Engineer: The target is a nucleotidyltransferase domain-containing protein from the Patescibacteria group.

Target sequence: MEIIAEQKLSVAKVAKKFKLKLILIFGSFASGKQRKGSDLDVAILGLKGISFNEEIKIAGELSLIFSKNVDISVLNTANPLLTFQASKNSILLYGNKEDFFKFKIYAFSRYNDYAPYFLMERDLNKKIINSYASR

Starting nanobody, numbered sequentially: QVQLVESGGGLVQPGGRLRLSCAASGFTFSEYVAQWYRQSPGTERELVAAILSSGGITDYGDSVKGRFTISRDNAKTTVYLEMNSLKPEDTATYYCSAFDLLDTYWGRGTQVTVSS

Structure prediction before any mutation:
Amino acid sequence: MEIIAEQKLSVAKVAKKFKLKLILIFGSFASGKQRKGSDLDVAILGLKGISFNEEIKIAGELSLIFSKNVDISVLNTANPLLTFQASKNSILLYGNKEDFFKFKIYAFSRYNDYAPYFLMERDLNKKIINSYASR
Amino acid sequence: QVQLVESGGGLVQPGGRLRLSCAASGFTFSEYVAQWYRQSPGTERELVAAILSSGGITDYGDSVKGRFTISRDNAKTTVYLEMNSLKPEDTATYYCSAFDLLDTYWGRGTQVTVSS
Repeated sequence: MEIIAEQKLSVAKVAKKFKLKLILIFGSFASGKQRKGSDLDVAILGLKGISFNEEIKIAGELSLIFSKNVDISVLNTANPLLTFQASKNSILLYGNKEDFFKFKIYAFSRYNDYAPYFLMERDLNKKIINSYASR
Repeated sequence: QVQLVESGGGLVQPGGRLRLSCAASGFTFSEYVAQWYRQSPGTERELVAAILSSGGITDYGDSVKGRFTISRDNAKTTVYLEMNSLKPEDTATYYCSAFDLLDTYWGRGTQVTVSS
């Protein structure tokens, strides 16, 4: 999915307004399997809890920015399966890369009973090293 | 109030053993990824070992693999680092760390010195 600079700036304003730590695109638009009329799957992580009213407002603002129906998943309270789904092949729309990296590790940690041990070991080591180096 | 408190550091001869402990309090430790880092003066902080929240999956830095073992006891809210075959190059301050979605916590460190 291609995201233009104007959209990124508008998303950053939404994130600051609602005190969001991460905004991710996941699902079909992140994997490139979207169909015409597909909802845009967006996951958000708040610095604090996100109320239902805030969730509705965020969905509305993002829908205007992208001219698409936006489906919000709130990571602060998501179950392990949803959290892991939001971590796979997701696109970082807002937030720093270190927080995104830690999110992916955390998501895998909660889901680790279902994922191949070998793949996690290599991915975790690589991401921890890169996170430290990028500081 | 959140705390990570390391213990078990000290002076040991080359080839010796040490076991570090990190006691966690003030948060739901069992939901956190736990890690050990180390840092020598004049160097960058380096990952030593990591253990996922359930304890079933671990990883190690290349320089310590085969010599060090990370483990955790979620009932005791503690993470351990068993260090064997210690070398002078292992001399460092060792830091416990834990993170989840929102928070990363660090301990104050414990000194390990490997010297004859």

Analyst: All structures and binding effects here are computed rather than measured, and they may be mistaken.

Engineer: What happens when the binder's leucine 101 goes to valine?

Analyst: Leu101, in CDR3, rests against the target's Leu45, Phe103 and Tyr106. The edit is predicted to weaken binding greatly, and no reliable pose emerges. Valine is shorter and branches near the backbone, so it probably cannot fill this hydrophobic patch.

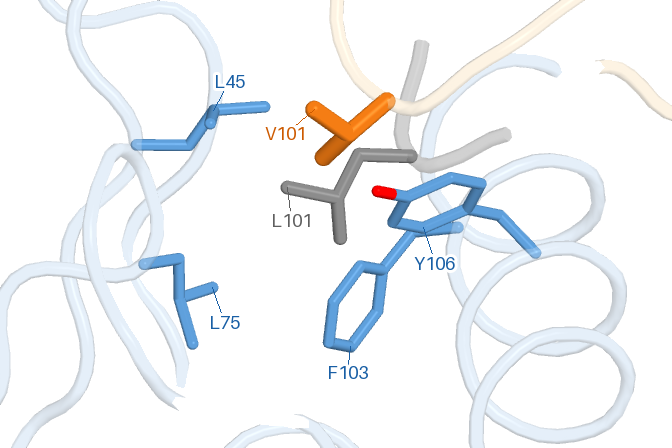
Leucine 101 to valine near Leu45, Leu75, Phe103 and Tyr106, with the old side chain gray, the new one orange and target residues blue. Here and below, any dashes link polar atoms that lie close in one sampled model; a bond that most other predictions lack is treated as absent in the text.

Engineer: And aspartate 100 to methionine, next door?

Analyst: Asp100 lies against the target's Tyr106. The calculation strongly disfavors methionine and cannot place the binder with confidence. The longer side chain may lack room.

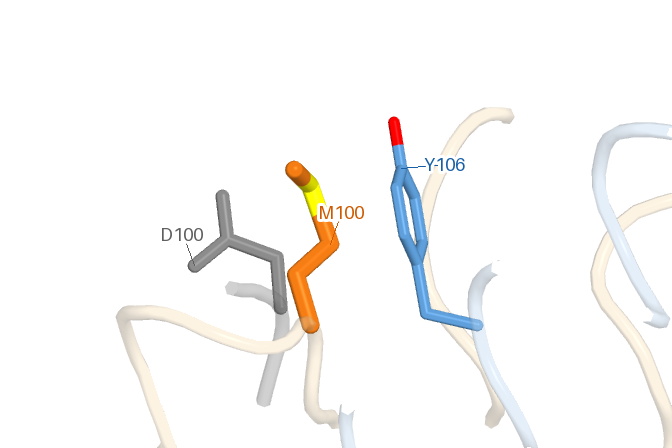
Aspartate 100 to methionine beside the target's Tyr106.

Engineer: How about leucine 101 to proline?

Analyst: This replaces the same leucine on the target's Leu45, Phe103 and Tyr106. It is predicted to destabilize the complex, again without a dependable pose. Proline also lacks leucine's reach, and it restricts the loop's backbone.

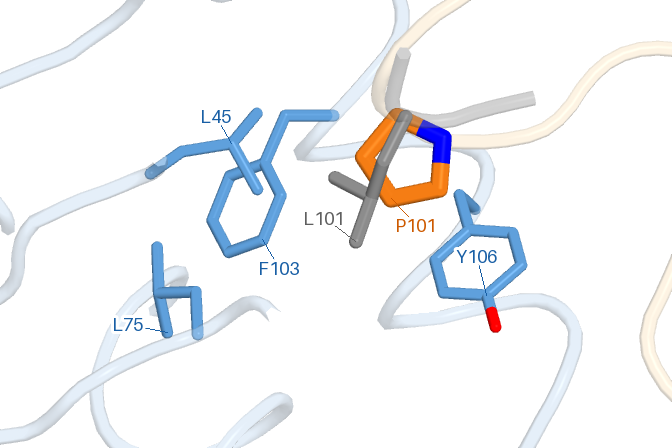
Leucine 101 to proline near the target's Leu45, Leu75, Phe103 and Tyr106.

Engineer: What does valine 33 to isoleucine do in CDR1?

Analyst: Val33 only grazes the target's Ile105 and Ser109. Predicted binding is essentially unchanged, so valine stays. The pose shifts and isoleucine presses on both residues and Tyr106, but the added contact brings no evident benefit.

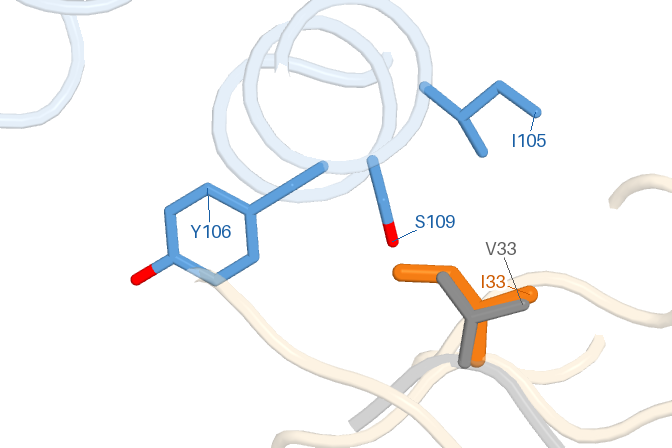
Valine 33 to isoleucine near the target's Ile105, Tyr106 and Ser109.

Engineer: And threonine 58 to tryptophan in CDR2?

Analyst: Thr58 makes no lasting contact with the target. Tryptophan is predicted to stabilize the complex, and this variant becomes the best design so far. The pose shifts, yet Trp58 has no consistent contact either, so the contacts leave the gain unexplained.

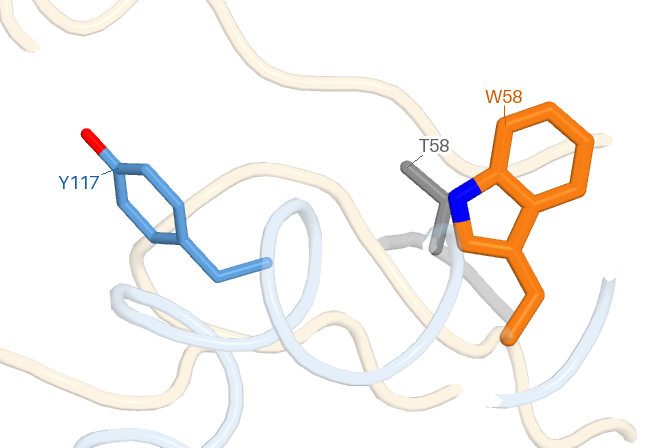
Threonine 58 to tryptophan, shown with the target's Tyr117.

Engineer: With Trp58 in place, what about serine 54 to methionine plus leucine 102 to aspartate?

Analyst: Ser54, in CDR2, hydrogen-bonds to the target's Asn112. Leu102, in CDR3, touches the target's Leu45 and makes a backbone hydrogen bond to Lys21. The calculation disfavors the pair. Met54 lies against the target's Asp113, while Asp102 only brushes Lys21 and Asn76. Both hydrogen bonds and the hydrophobic contact are gone, and either edit could be responsible.

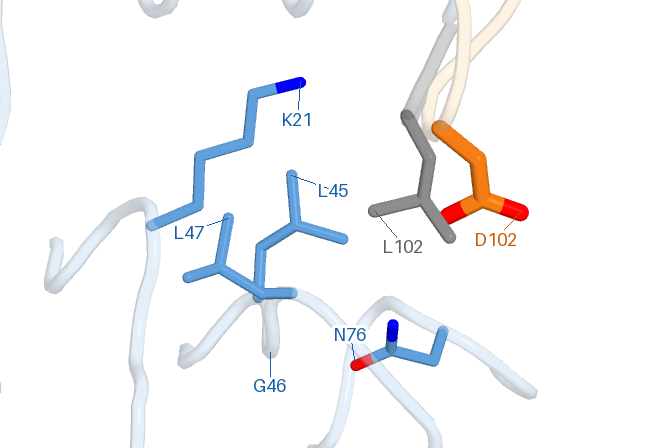
Leucine 102 to aspartate near the target's Lys21, Leu45, Gly46, Leu47 and Asn76.

Engineer: What about serine 54 to valine with threonine 104 to isoleucine?

Analyst: Ser54 has its bond to the target's Asn112, and Thr104, in CDR3, hydrogen-bonds to the target's Lys102. Together the edits are predicted to weaken binding sharply, leaving no trustworthy pose. Each removes a hydroxyl, which may matter, but this variant cannot separate them.

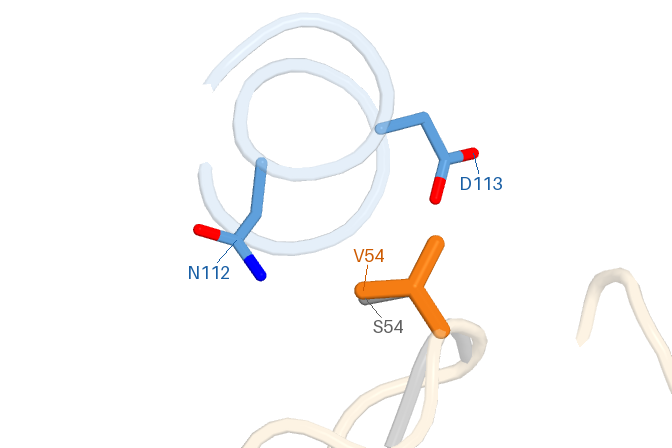
Serine 54 to valine, laid onto the earlier pose, near the target's Asn112 and Asp113.

Engineer: How does serine 53 to arginine fare?

Analyst: Ser53, in CDR2, hydrogen-bonds to the target's Ser109 through both backbone and side chain. Arginine is favored by the calculation and joins Trp58 in the best design so far. It keeps the backbone bond, lies along the target's Ser109 and Arg110, and forms a salt bridge with Asp113. That bridge plausibly outweighs repulsion from the nearby Arg110.

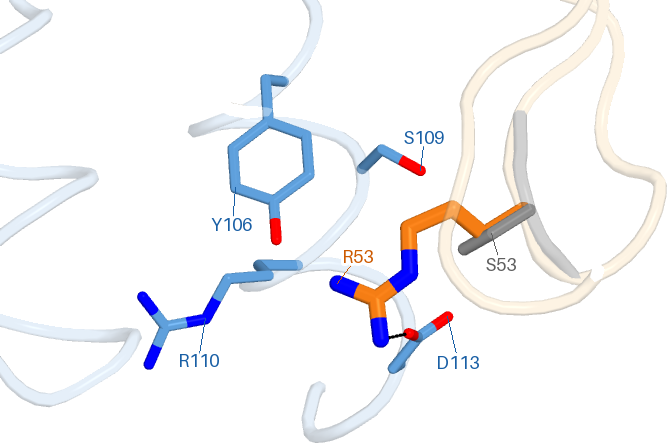
Serine 53 to arginine, with the old binder laid onto the new pose, near the target's Tyr106, Ser109, Arg110 and Asp113.

Engineer: And threonine 104 to isoleucine by itself?

Analyst: Thr104 still hydrogen-bonds to the target's Lys102. The edit is predicted to destabilize the complex severely. Isoleucine touches the lysine but cannot bond to it, so a larger, nonpolar group probably sits poorly beside that charge. This edit may also account for the previous pair's result.

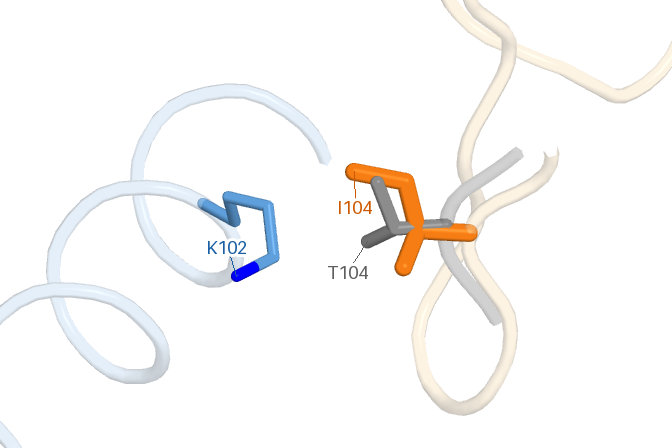
Threonine 104 to isoleucine beside the target's Lys102.

Engineer: What comes of leucine 52 to valine?

Analyst: Leu52, in CDR2, contacts the target's Phe108, Ser109 and Asn112. Valine is predicted to weaken binding. It keeps the first two contacts but no longer reaches Asn112, suggesting a looser fit.

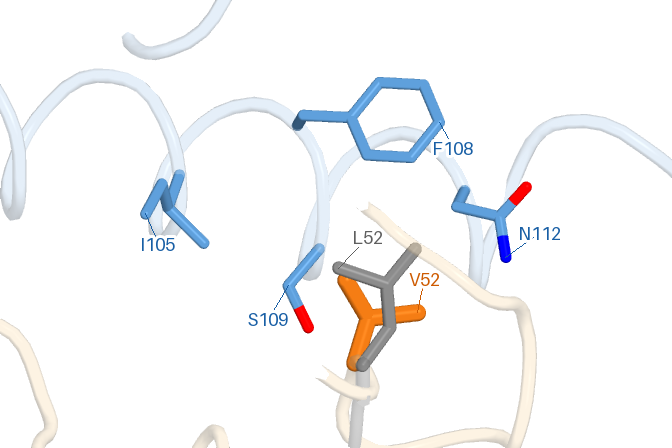
Leucine 52 to valine near the target's Ile105, Phe108, Ser109 and Asn112.

Engineer: And arginine 53 to glutamate together with leucine 101 to glutamate?

Analyst: Arg53 contacts the target's Ser109 and Arg110 and pairs with Asp113, while Leu101 covers Leu45, Phe103 and Tyr106. This variant is heavily disfavored by the calculation, with no credible pose. One glutamate would face a like charge and the other a hydrophobic patch, so either could do the damage.

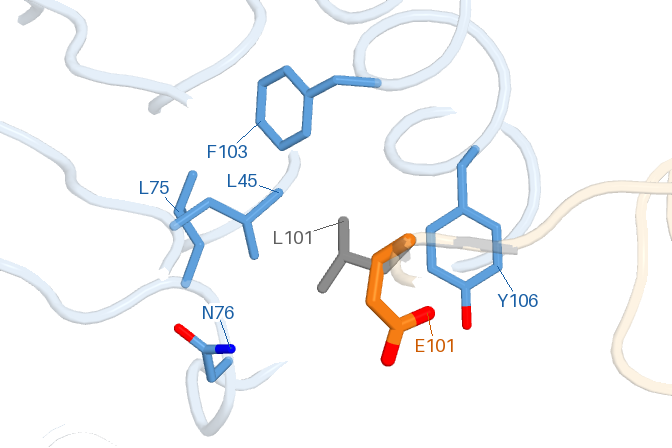
Leucine 101 to glutamate, laid onto the earlier pose, near the target's Leu45, Leu75, Asn76, Phe103 and Tyr106.

Engineer: What about aspartate 100 to tyrosine?

Analyst: Asp100 still sits against the target's Tyr106. Tyrosine is predicted to destabilize the complex greatly, and the binder's placement becomes uncertain. As with methionine, crowding is a likely cause.

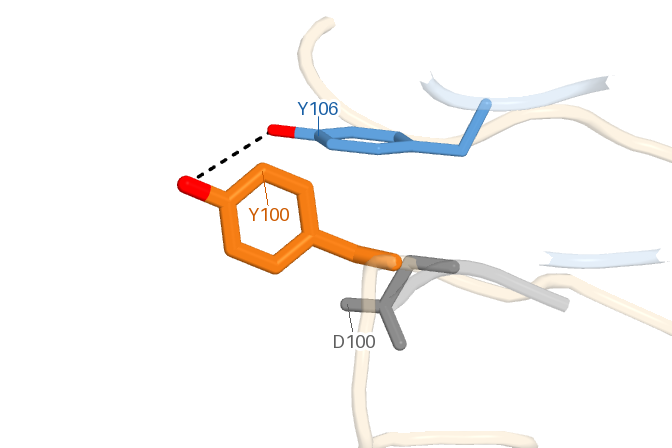
Aspartate 100 to tyrosine beside the target's Tyr106.

Engineer: And glutamine 35 to aspartate with aspartate 100 to alanine?

Analyst: Gln35, in CDR1, just skims the target's Ile105, and Asp100 touches Tyr106. The pair is predicted to strengthen binding, so both edits enter the best design so far. Asp35 has no steady contact, while Ala100 stays against Tyr106. The binder's Arg53 gains a hydrogen bond to Tyr106 and is no longer close to the charge of Arg110, although Thr104 loses its bond to Lys102. A small residue at 100 may let the binder settle better, but neither edit can be credited alone.

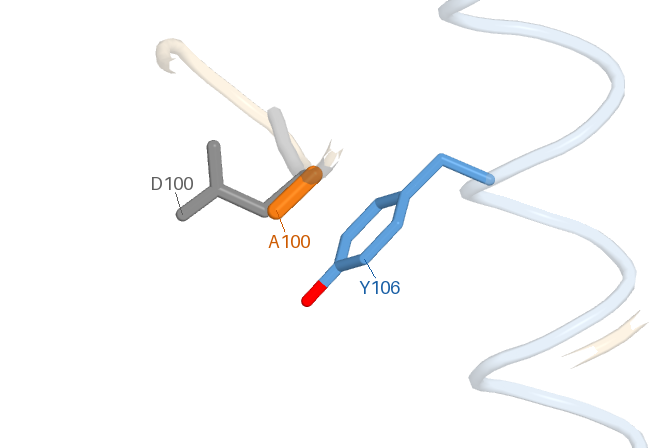
Aspartate 100 to alanine beside the target's Tyr106.

Engineer: From there, what about leucine 52 to alanine with tryptophan 58 to threonine?

Analyst: Leu52 touches the target's Phe108 and Ser109, and Trp58 now rests on Ile105, Phe108 and Tyr132. The calculation strongly disfavors this variant. Ala52 retains only Ser109, Thr58 has no stable contact, and the binder's Arg53 loses its bond to Tyr106. The binder's Ile57 moves onto Phe108, but apparently cannot replace the hydrophobic surface the two edits remove.

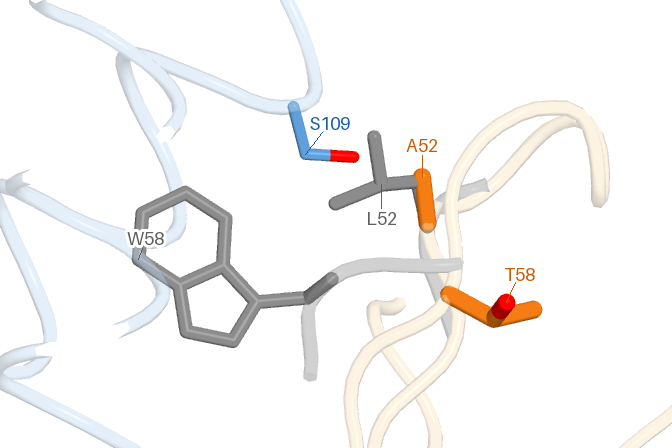
Tryptophan 58 to threonine and leucine 52 to alanine, with the old binder laid onto the new pose, near the target's Ser109.

Engineer: And leucine 52 to phenylalanine?

Analyst: The leucine again starts on the target's Phe108 and Ser109. Phenylalanine is predicted to weaken binding substantially. It adds a contact with Ile105, but the binder's Trp58 leaves Phe108 and picks up Phe101, and Arg53 loses its bond to Tyr106. The ring seems to displace its neighbors. With valine also disfavored, this site appears to suit leucine's size.

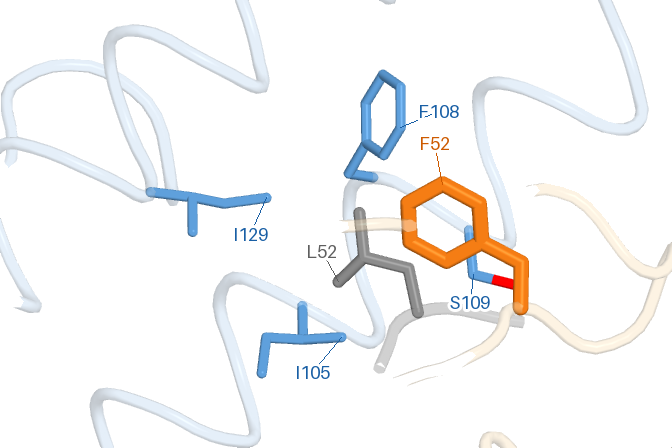
Leucine 52 to phenylalanine near the target's Ile105, Phe108, Ser109 and Ile129.

Engineer: Which design comes out best overall?

Analyst: The one carrying glutamine 35 to aspartate, serine 53 to arginine, threonine 58 to tryptophan and aspartate 100 to alanine. The calculation favors it far above the start, with moderate confidence in its interface.

Final sequence: QVQLVESGGGLVQPGGRLRLSCAASGFTFSEYVADWYRQSPGTERELVAAILRSGGIWDYGDSVKGRFTISRDNAKTTVYLEMNSLKPEDTATYYCSAFALLDTYWGRGTQVTVSS

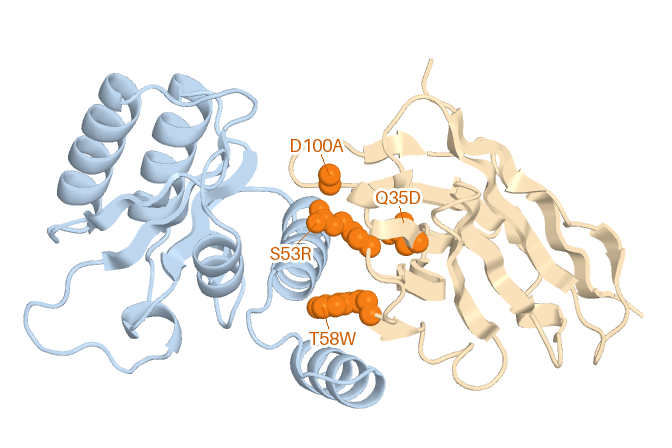
The final complex, with the target pale blue, the binder pale orange and side chains that differ from the start as orange spheres.

Engineer: So what does this target want from a binder?

Analyst: The predictions favor well-fitted hydrophobic side chains along the target's helix from Phe101 to Ser109. The binder's Leu101 covers Leu45, Phe103 and Tyr106, Leu52 and Trp58 share Phe108, and Phe99, never varied, lies on Lys102, Ile105 and Tyr106. Around these, they favor Arg53 paired with the target's Asp113 and a small residue at binder position 100, with alanine seen only alongside Asp35. The binder's Ser54 and Leu102 bond to Asn112 and Lys21, though neither was changed alone.

They disfavor shortening the binder's leucines 52 or 101, an aromatic ring at 52, bulk at 100 and isoleucine at 104. Acidic residues at 53, 101 and 102 also look unpromising, though each appears only in a paired edit.